Interviewer: The target is sulfurtransferase complex subunit TusB from Aliagarivorans.

Target sequence: MLHILRHGAGSQQFAECLSALSGDDLLLLIEDGVYASNGFNEQISELDQQQRLYVLSADLDARGLKNGIGQCLDFAGWVRLLESTPSNLTW

Starting minibinder: MYRYKFIFDKNTKRFTAYDKDKGDSPVSVSLKELLESLLEEDDELFKRIKDKLGFESVDEVRHEFILALYSDEDAKEVVKELLKRLNQ

Predicted complex (target, then binder):
């Protein structure tokens, strides 16, 4: 399953998303969620170490953020990731 | 978003998007054109939608359409069919 997270650390959606992740699930950060790629969250860092973390580069650019952890995707890459996963959920 | 609503018609294979706050003037776009524009990083379609519906940016249009595409089971099936043809 691909989880798509639109909210940053400190939000209820962020906490609920991280609690819902299971063993092979992937996480894509979009919109305000991309701040977590530049943060210090242990669970986010563990996902990146397991190559399960993705970040939409357009949303980093819009916020003036440099690349942090996670694999950066463009919009075409987001579509390809969605096609490669059997299901998805947005937070 | 609460402001915008997206409806997919599986018979015509078109999305209709409208601004719920204004309640009028929907935009209709074929799923094929939408998908091709997403994959080619072509802004032209998204600029027209942005201007017609009052989105703040073309990337906001891309966000909402990708989310709408993959929230509708009929739209997902059409995307799979289209991607098979493009890879041939």

All the structures and binding effects here come from computation rather than measurement.

Does Leu39Thr + Glu41Leu + Tyr70Asn make this binder stickier to the target?

Designer: No, it is predicted to be far less sticky. Thr39 keeps target Ala76 but loses Val79, and Asn70 gives up tyrosine's packing and hydrogen bond with target Glu83. Leu41 removes a negative charge near target Asp74, but makes no lasting contact. Lost packing may be the cost, though no single replacement can be blamed.

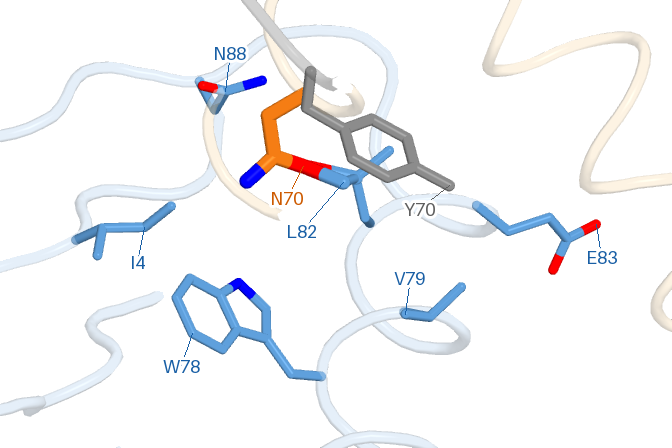
Tyr70Asn near target Leu82, Glu83 and Asn88, with the old side chain gray, the new one orange and target residues blue. Dashes in these pictures mark polar contacts in a single prediction; the text counts only contacts that most of the models share.

Interviewer: What does Leu39Arg alone do to affinity?

Designer: It lowers predicted affinity sharply, and the mutant cannot be placed reliably on the target. Leu39, in the binder's first helix, rests against target Ala76 and Val79. That nonpolar patch probably accommodates a long, charged side chain poorly.

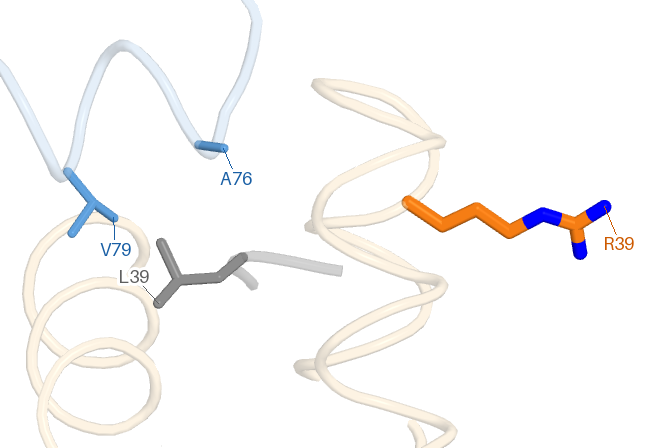
Leu39Arg overlaid on the earlier pose, beside target Ala76 and Val79.

Interviewer: Tighter or looser after Leu39Ile + Arg62Ile + Tyr70Glu?

Designer: Much looser in the model, again with no dependable pose. The original residues touch target Ala76 and Val79, Phe75, and Leu82 and Glu83, respectively. Glu70 might repel Glu83, but the other replacements could matter as much.

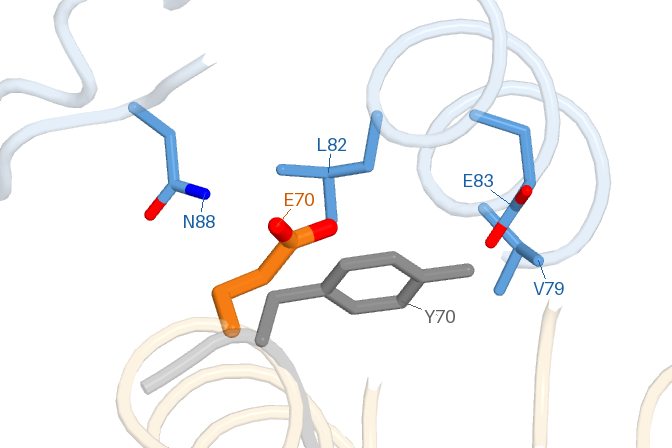
Tyr70Glu overlaid on the earlier pose, near target Leu82, Glu83 and Asn88.

Interviewer: How's binding affected by His63Arg?

Designer: It isn't, really, as predicted. In the binder's third helix, His63 lies against target Glu31, Phe75 and Trp78 and hydrogen-bonds to target Asp59. Arginine forms salt bridges with both acids and trades Phe75 for Ile30. The charges match, yet the starting design remains the incumbent.

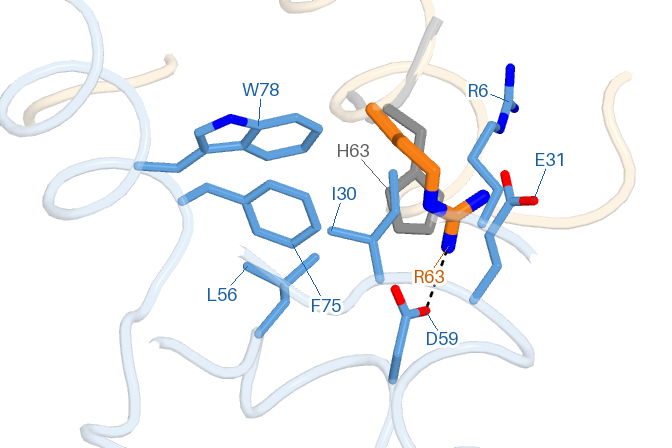
His63Arg among target Ile30, Glu31, Asp59, Phe75 and Trp78.

Interviewer: How does Met1Glu + Glu41Gln + Val79Gln look for binding?

Designer: Poor; computed binding deteriorates badly. These binder positions have little direct hold on the target, but the pose shifts. Binder Leu39 leaves target Ala76 and Val79, and binder Asp59 leaves Phe75. Which replacement causes the movement is unclear.

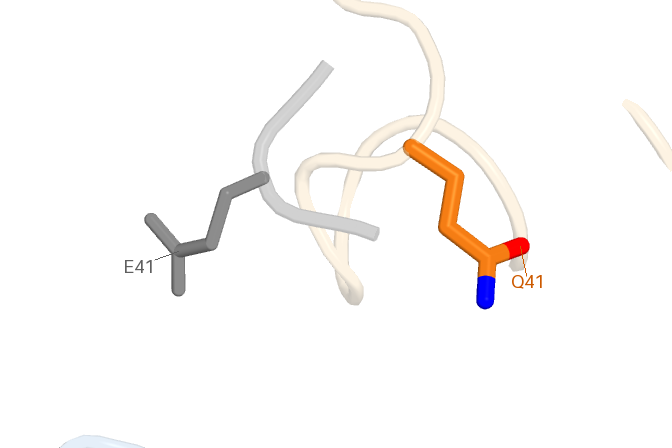
Glu41Gln, with the old binder overlaid on the new pose and no target residue close enough to draw.

Interviewer: Does Leu67Pro make it stickier?

Designer: No, it is expected to be about equally sticky. Leu67 reaches target Ile4, Trp78 and Thr90, while proline keeps only Trp78. Binder Glu64 also loses its salt bridge to target Arg6. Since proline tends to disrupt helices as well, the contacts don't explain this tolerance.

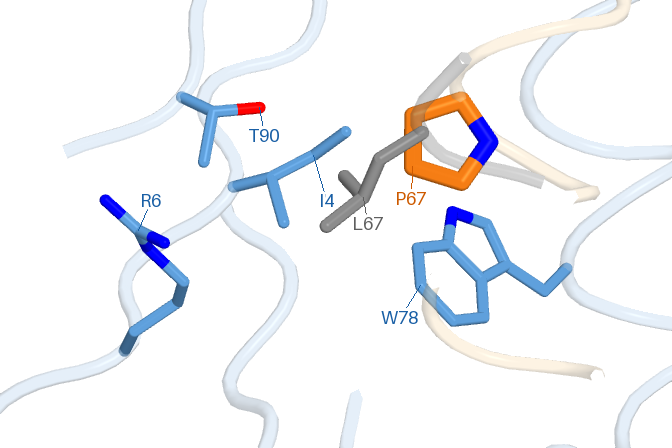
Leu67Pro near target Ile4, Arg6, Trp78 and Thr90.

Interviewer: What does Glu41Asp do to affinity?

Designer: Nothing meaningful; predicted affinity holds steady. Shortening this loop residue draws its negative charge away from target Asp74, which suggests that any repulsion there is minor.

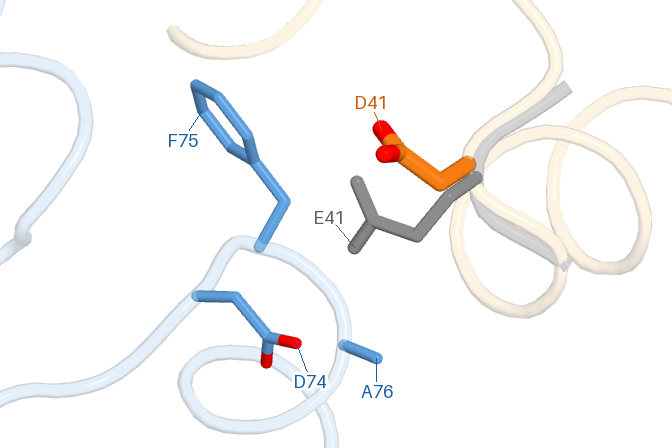
Glu41Asp near target Asp74, Phe75 and Ala76.

Interviewer: Tighter or looser after His63Arg + Tyr70Ala + Asn87Asp?

Designer: Tighter, by prediction, and this mutant becomes the incumbent. Arg63 bridges to target Glu31 and Asp59. Ala70 loses target Glu83 but keeps Leu82 and the backbone hydrogen bond to Asn88. In the fourth helix, Asp87 forms a salt bridge with target Arg80, where asparagine had no stable contact. Binder Leu38 also settles onto target Phe75 and Ala76. His63Arg alone was neutral, so the gain seems to need at least one of its companions.

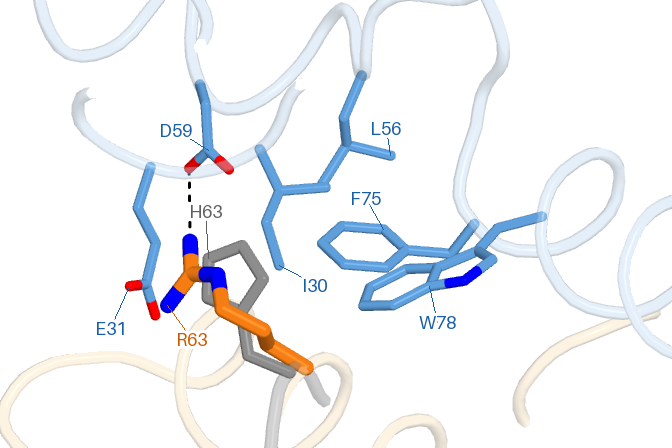
His63Arg with target Glu31, Asp59 and Trp78.

Interviewer: How's binding affected by Met1Ser?

Designer: Positively, in the model, so Ser1 joins the incumbent. Neither methionine nor serine makes lasting contact with the target from this end of the chain, and the interface offers no explanation.

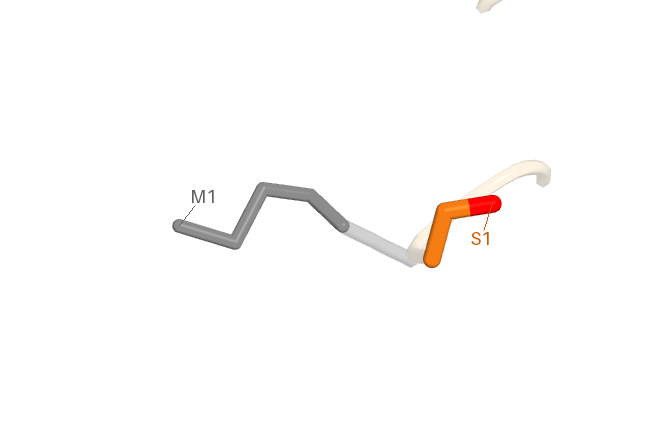
Met1Ser, with no target residue close enough to draw.

Interviewer: How does Leu38Ile look?

Designer: Unremarkable, with predicted binding unchanged. Both side chains cover target Phe75, Ala76 and Val79, so this patch appears to accept either hydrophobic shape. The incumbent keeps leucine.

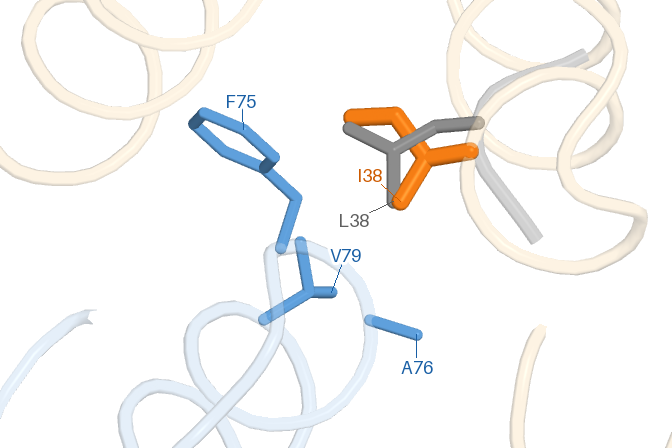
Leu38Ile against target Phe75, Ala76 and Val79.

Interviewer: Does Leu35Met + Asp59Leu + Leu83Pro make the binder stickier?

Designer: No, far less sticky, according to the prediction. Met35 leans more firmly on target Val79, and Leu59 touches Phe75 as aspartate did. But Pro83 loses leucine's contact with target Glu83, and binder Leu38 comes off Phe75 and Ala76. Proline may distort the fourth helix, though its effect isn't isolated.

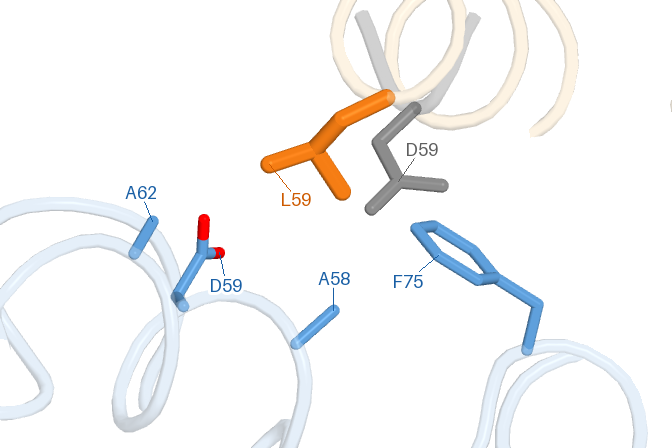
Binder Asp59Leu near target Ala58, Asp59 and Phe75.

Interviewer: What does Glu64Leu + Leu67Val + Leu69Met do to affinity?

Designer: It lowers the computed affinity greatly. Leu64 cannot form glutamate's salt bridge to target Arg6, Val67 still touches Trp78, and Met69 loses a faint contact with Leu82. Elsewhere, binder Leu38 leaves its whole hydrophobic patch, which may matter more than any of these local changes.

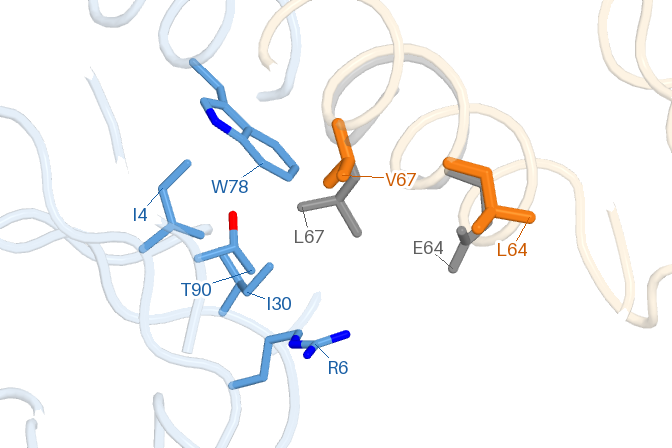
Leu67Val and Glu64Leu near target Ile4, Arg6 and Trp78.

Interviewer: Tighter or looser after Ile66Ala?

Designer: Looser, the model says. From the third helix, Ile66 spans target Phe75, Trp78 and Val79, whereas alanine reaches only Trp78. Binder Glu64 also loses target Arg6. The small methyl group probably leaves this hydrophobic spot underfilled.

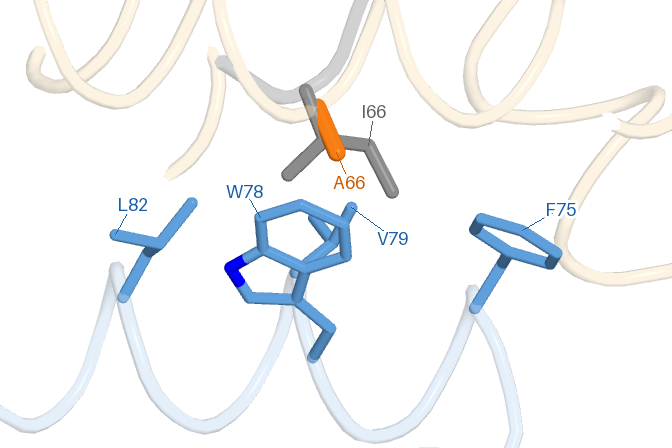
Ile66Ala facing target Phe75, Trp78 and Val79.

Interviewer: How's binding affected by Glu64Asp?

Designer: Hardly at all, in the prediction. The shorter acid loses the salt bridge to target Arg6, but also no longer sits near the like-charged Glu31. Those effects may cancel, or both may be small.

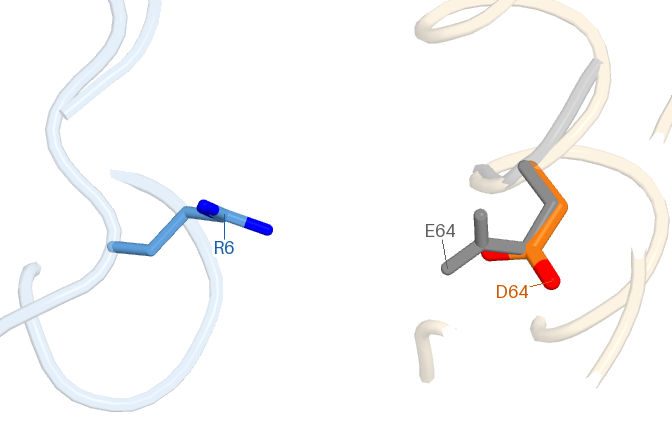
Glu64Asp near target Arg6.

Interviewer: How does Glu41Asp look on the current incumbent?

Designer: Unremarkable again, with modelled binding unchanged. Aspartate moves clear of target Asp74 without finding a partner, and the incumbent retains Glu41.

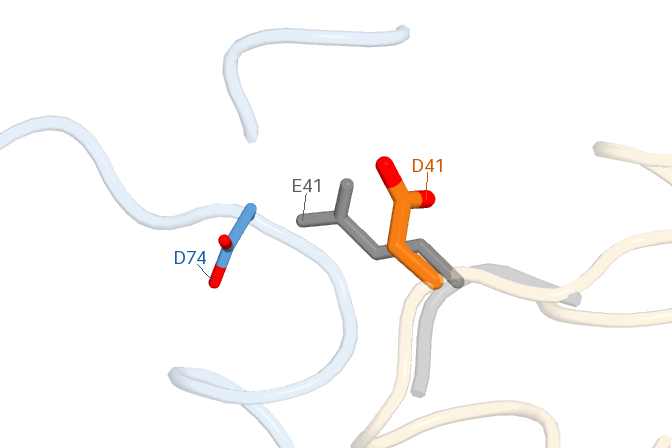
Glu41Asp near target Asp74.

Interviewer: Does Ile66Val + Glu73Pro + Asp74Glu make it stickier?

Designer: No, about equally sticky, as computed. Val66 holds target Trp78 and Val79 but loses Phe75, which binder Arg63 now touches. Binder positions 73 and 74 stay off the target. Valine seems to supply enough hydrophobic bulk, at least in this combination.

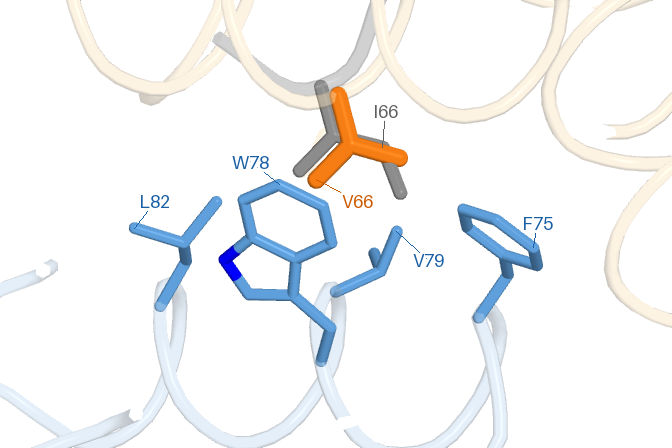
Ile66Val facing target Phe75, Trp78 and Val79.

Interviewer: What does Ile66Glu do to affinity?

Designer: Predicted affinity drops steeply, and no trustworthy pose emerges. Putting a carboxylate against target Phe75, Trp78 and Val79 would likely strip away its water without offering a compensating charge.

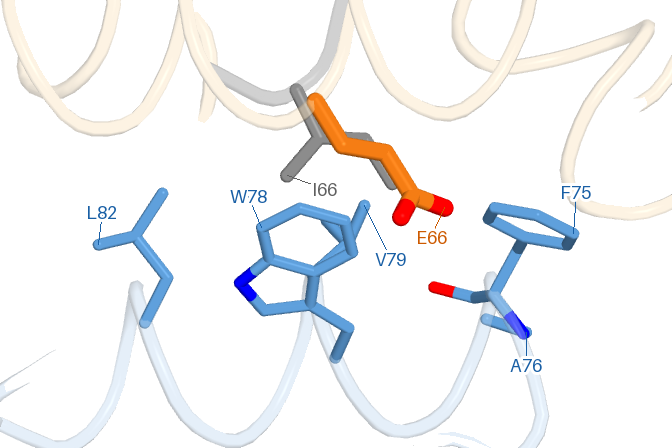
Ile66Glu overlaid on the earlier pose, by target Phe75, Trp78 and Val79.

Interviewer: Tighter or looser after Lys80Arg?

Designer: Neither, really, in the model. Both positive side chains lie against target Glu83. Binder Arg63 gains target Phe75 while losing Ile30 and its salt bridge to Glu31, with no clear net effect. Lys80 stays.

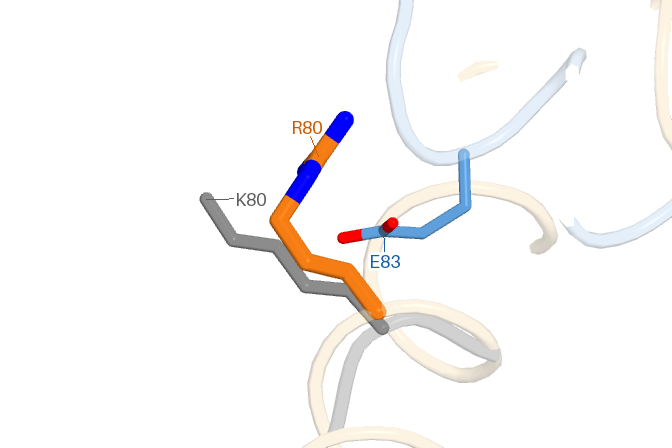
Binder Lys80Arg beside target Glu83.

Interviewer: Which design comes out best overall?

Designer: The one carrying Met1Ser + His63Arg + Tyr70Ala + Asn87Asp. It is predicted to bind far better than the starting design, and its interface is modelled with confidence.

Final sequence: SYRYKFIFDKNTKRFTAYDKDKGDSPVSVSLKELLESLLEEDDELFKRIKDKLGFESVDEVRREFILALASDEDAKEVVKELLKRLDQ

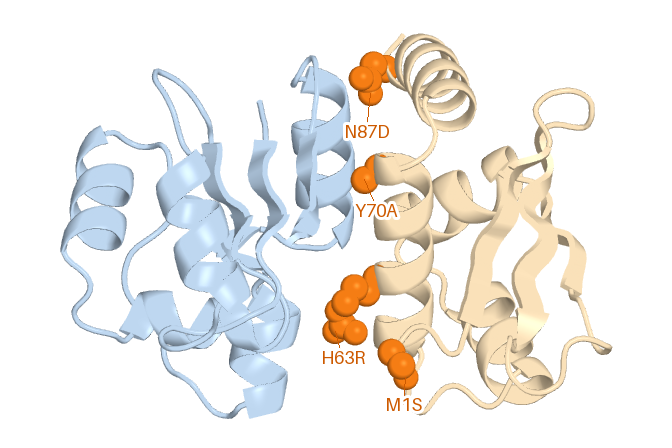
The final complex, with the target pale blue, the binder pale orange and side chains that differ from the start as orange spheres.

Interviewer: So what does this target want from a binder?

Designer: The predictions favor hydrophobic cover over target Phe75, Ala76, Trp78 and Val79. Binder position 66 wants something like isoleucine or valine, position 38 takes leucine or isoleucine, and position 39 is best left as leucine. Leu67 adds contact with Trp78 but is more forgiving, and alanine suffices at 70 in the final combination, touching target Leu82 while its backbone bonds to Asn88.

Around that core, the favored design matches charges, with binder Arg63 facing target Glu31 and Asp59, and binder Asp87 facing target Arg80. Neither pairing is shown to help on its own, and binder Glu64's bridge to Arg6 appears dispensable. Lysine or arginine serves at binder position 80, and serine is preferred to methionine at position 1 for no visible reason.

The predictions argue against arginine at 39 and against glutamate or alanine at 66. They also suggest caution with combinations that pull binder Leu38 off its hydrophobic patch or shift the whole pose.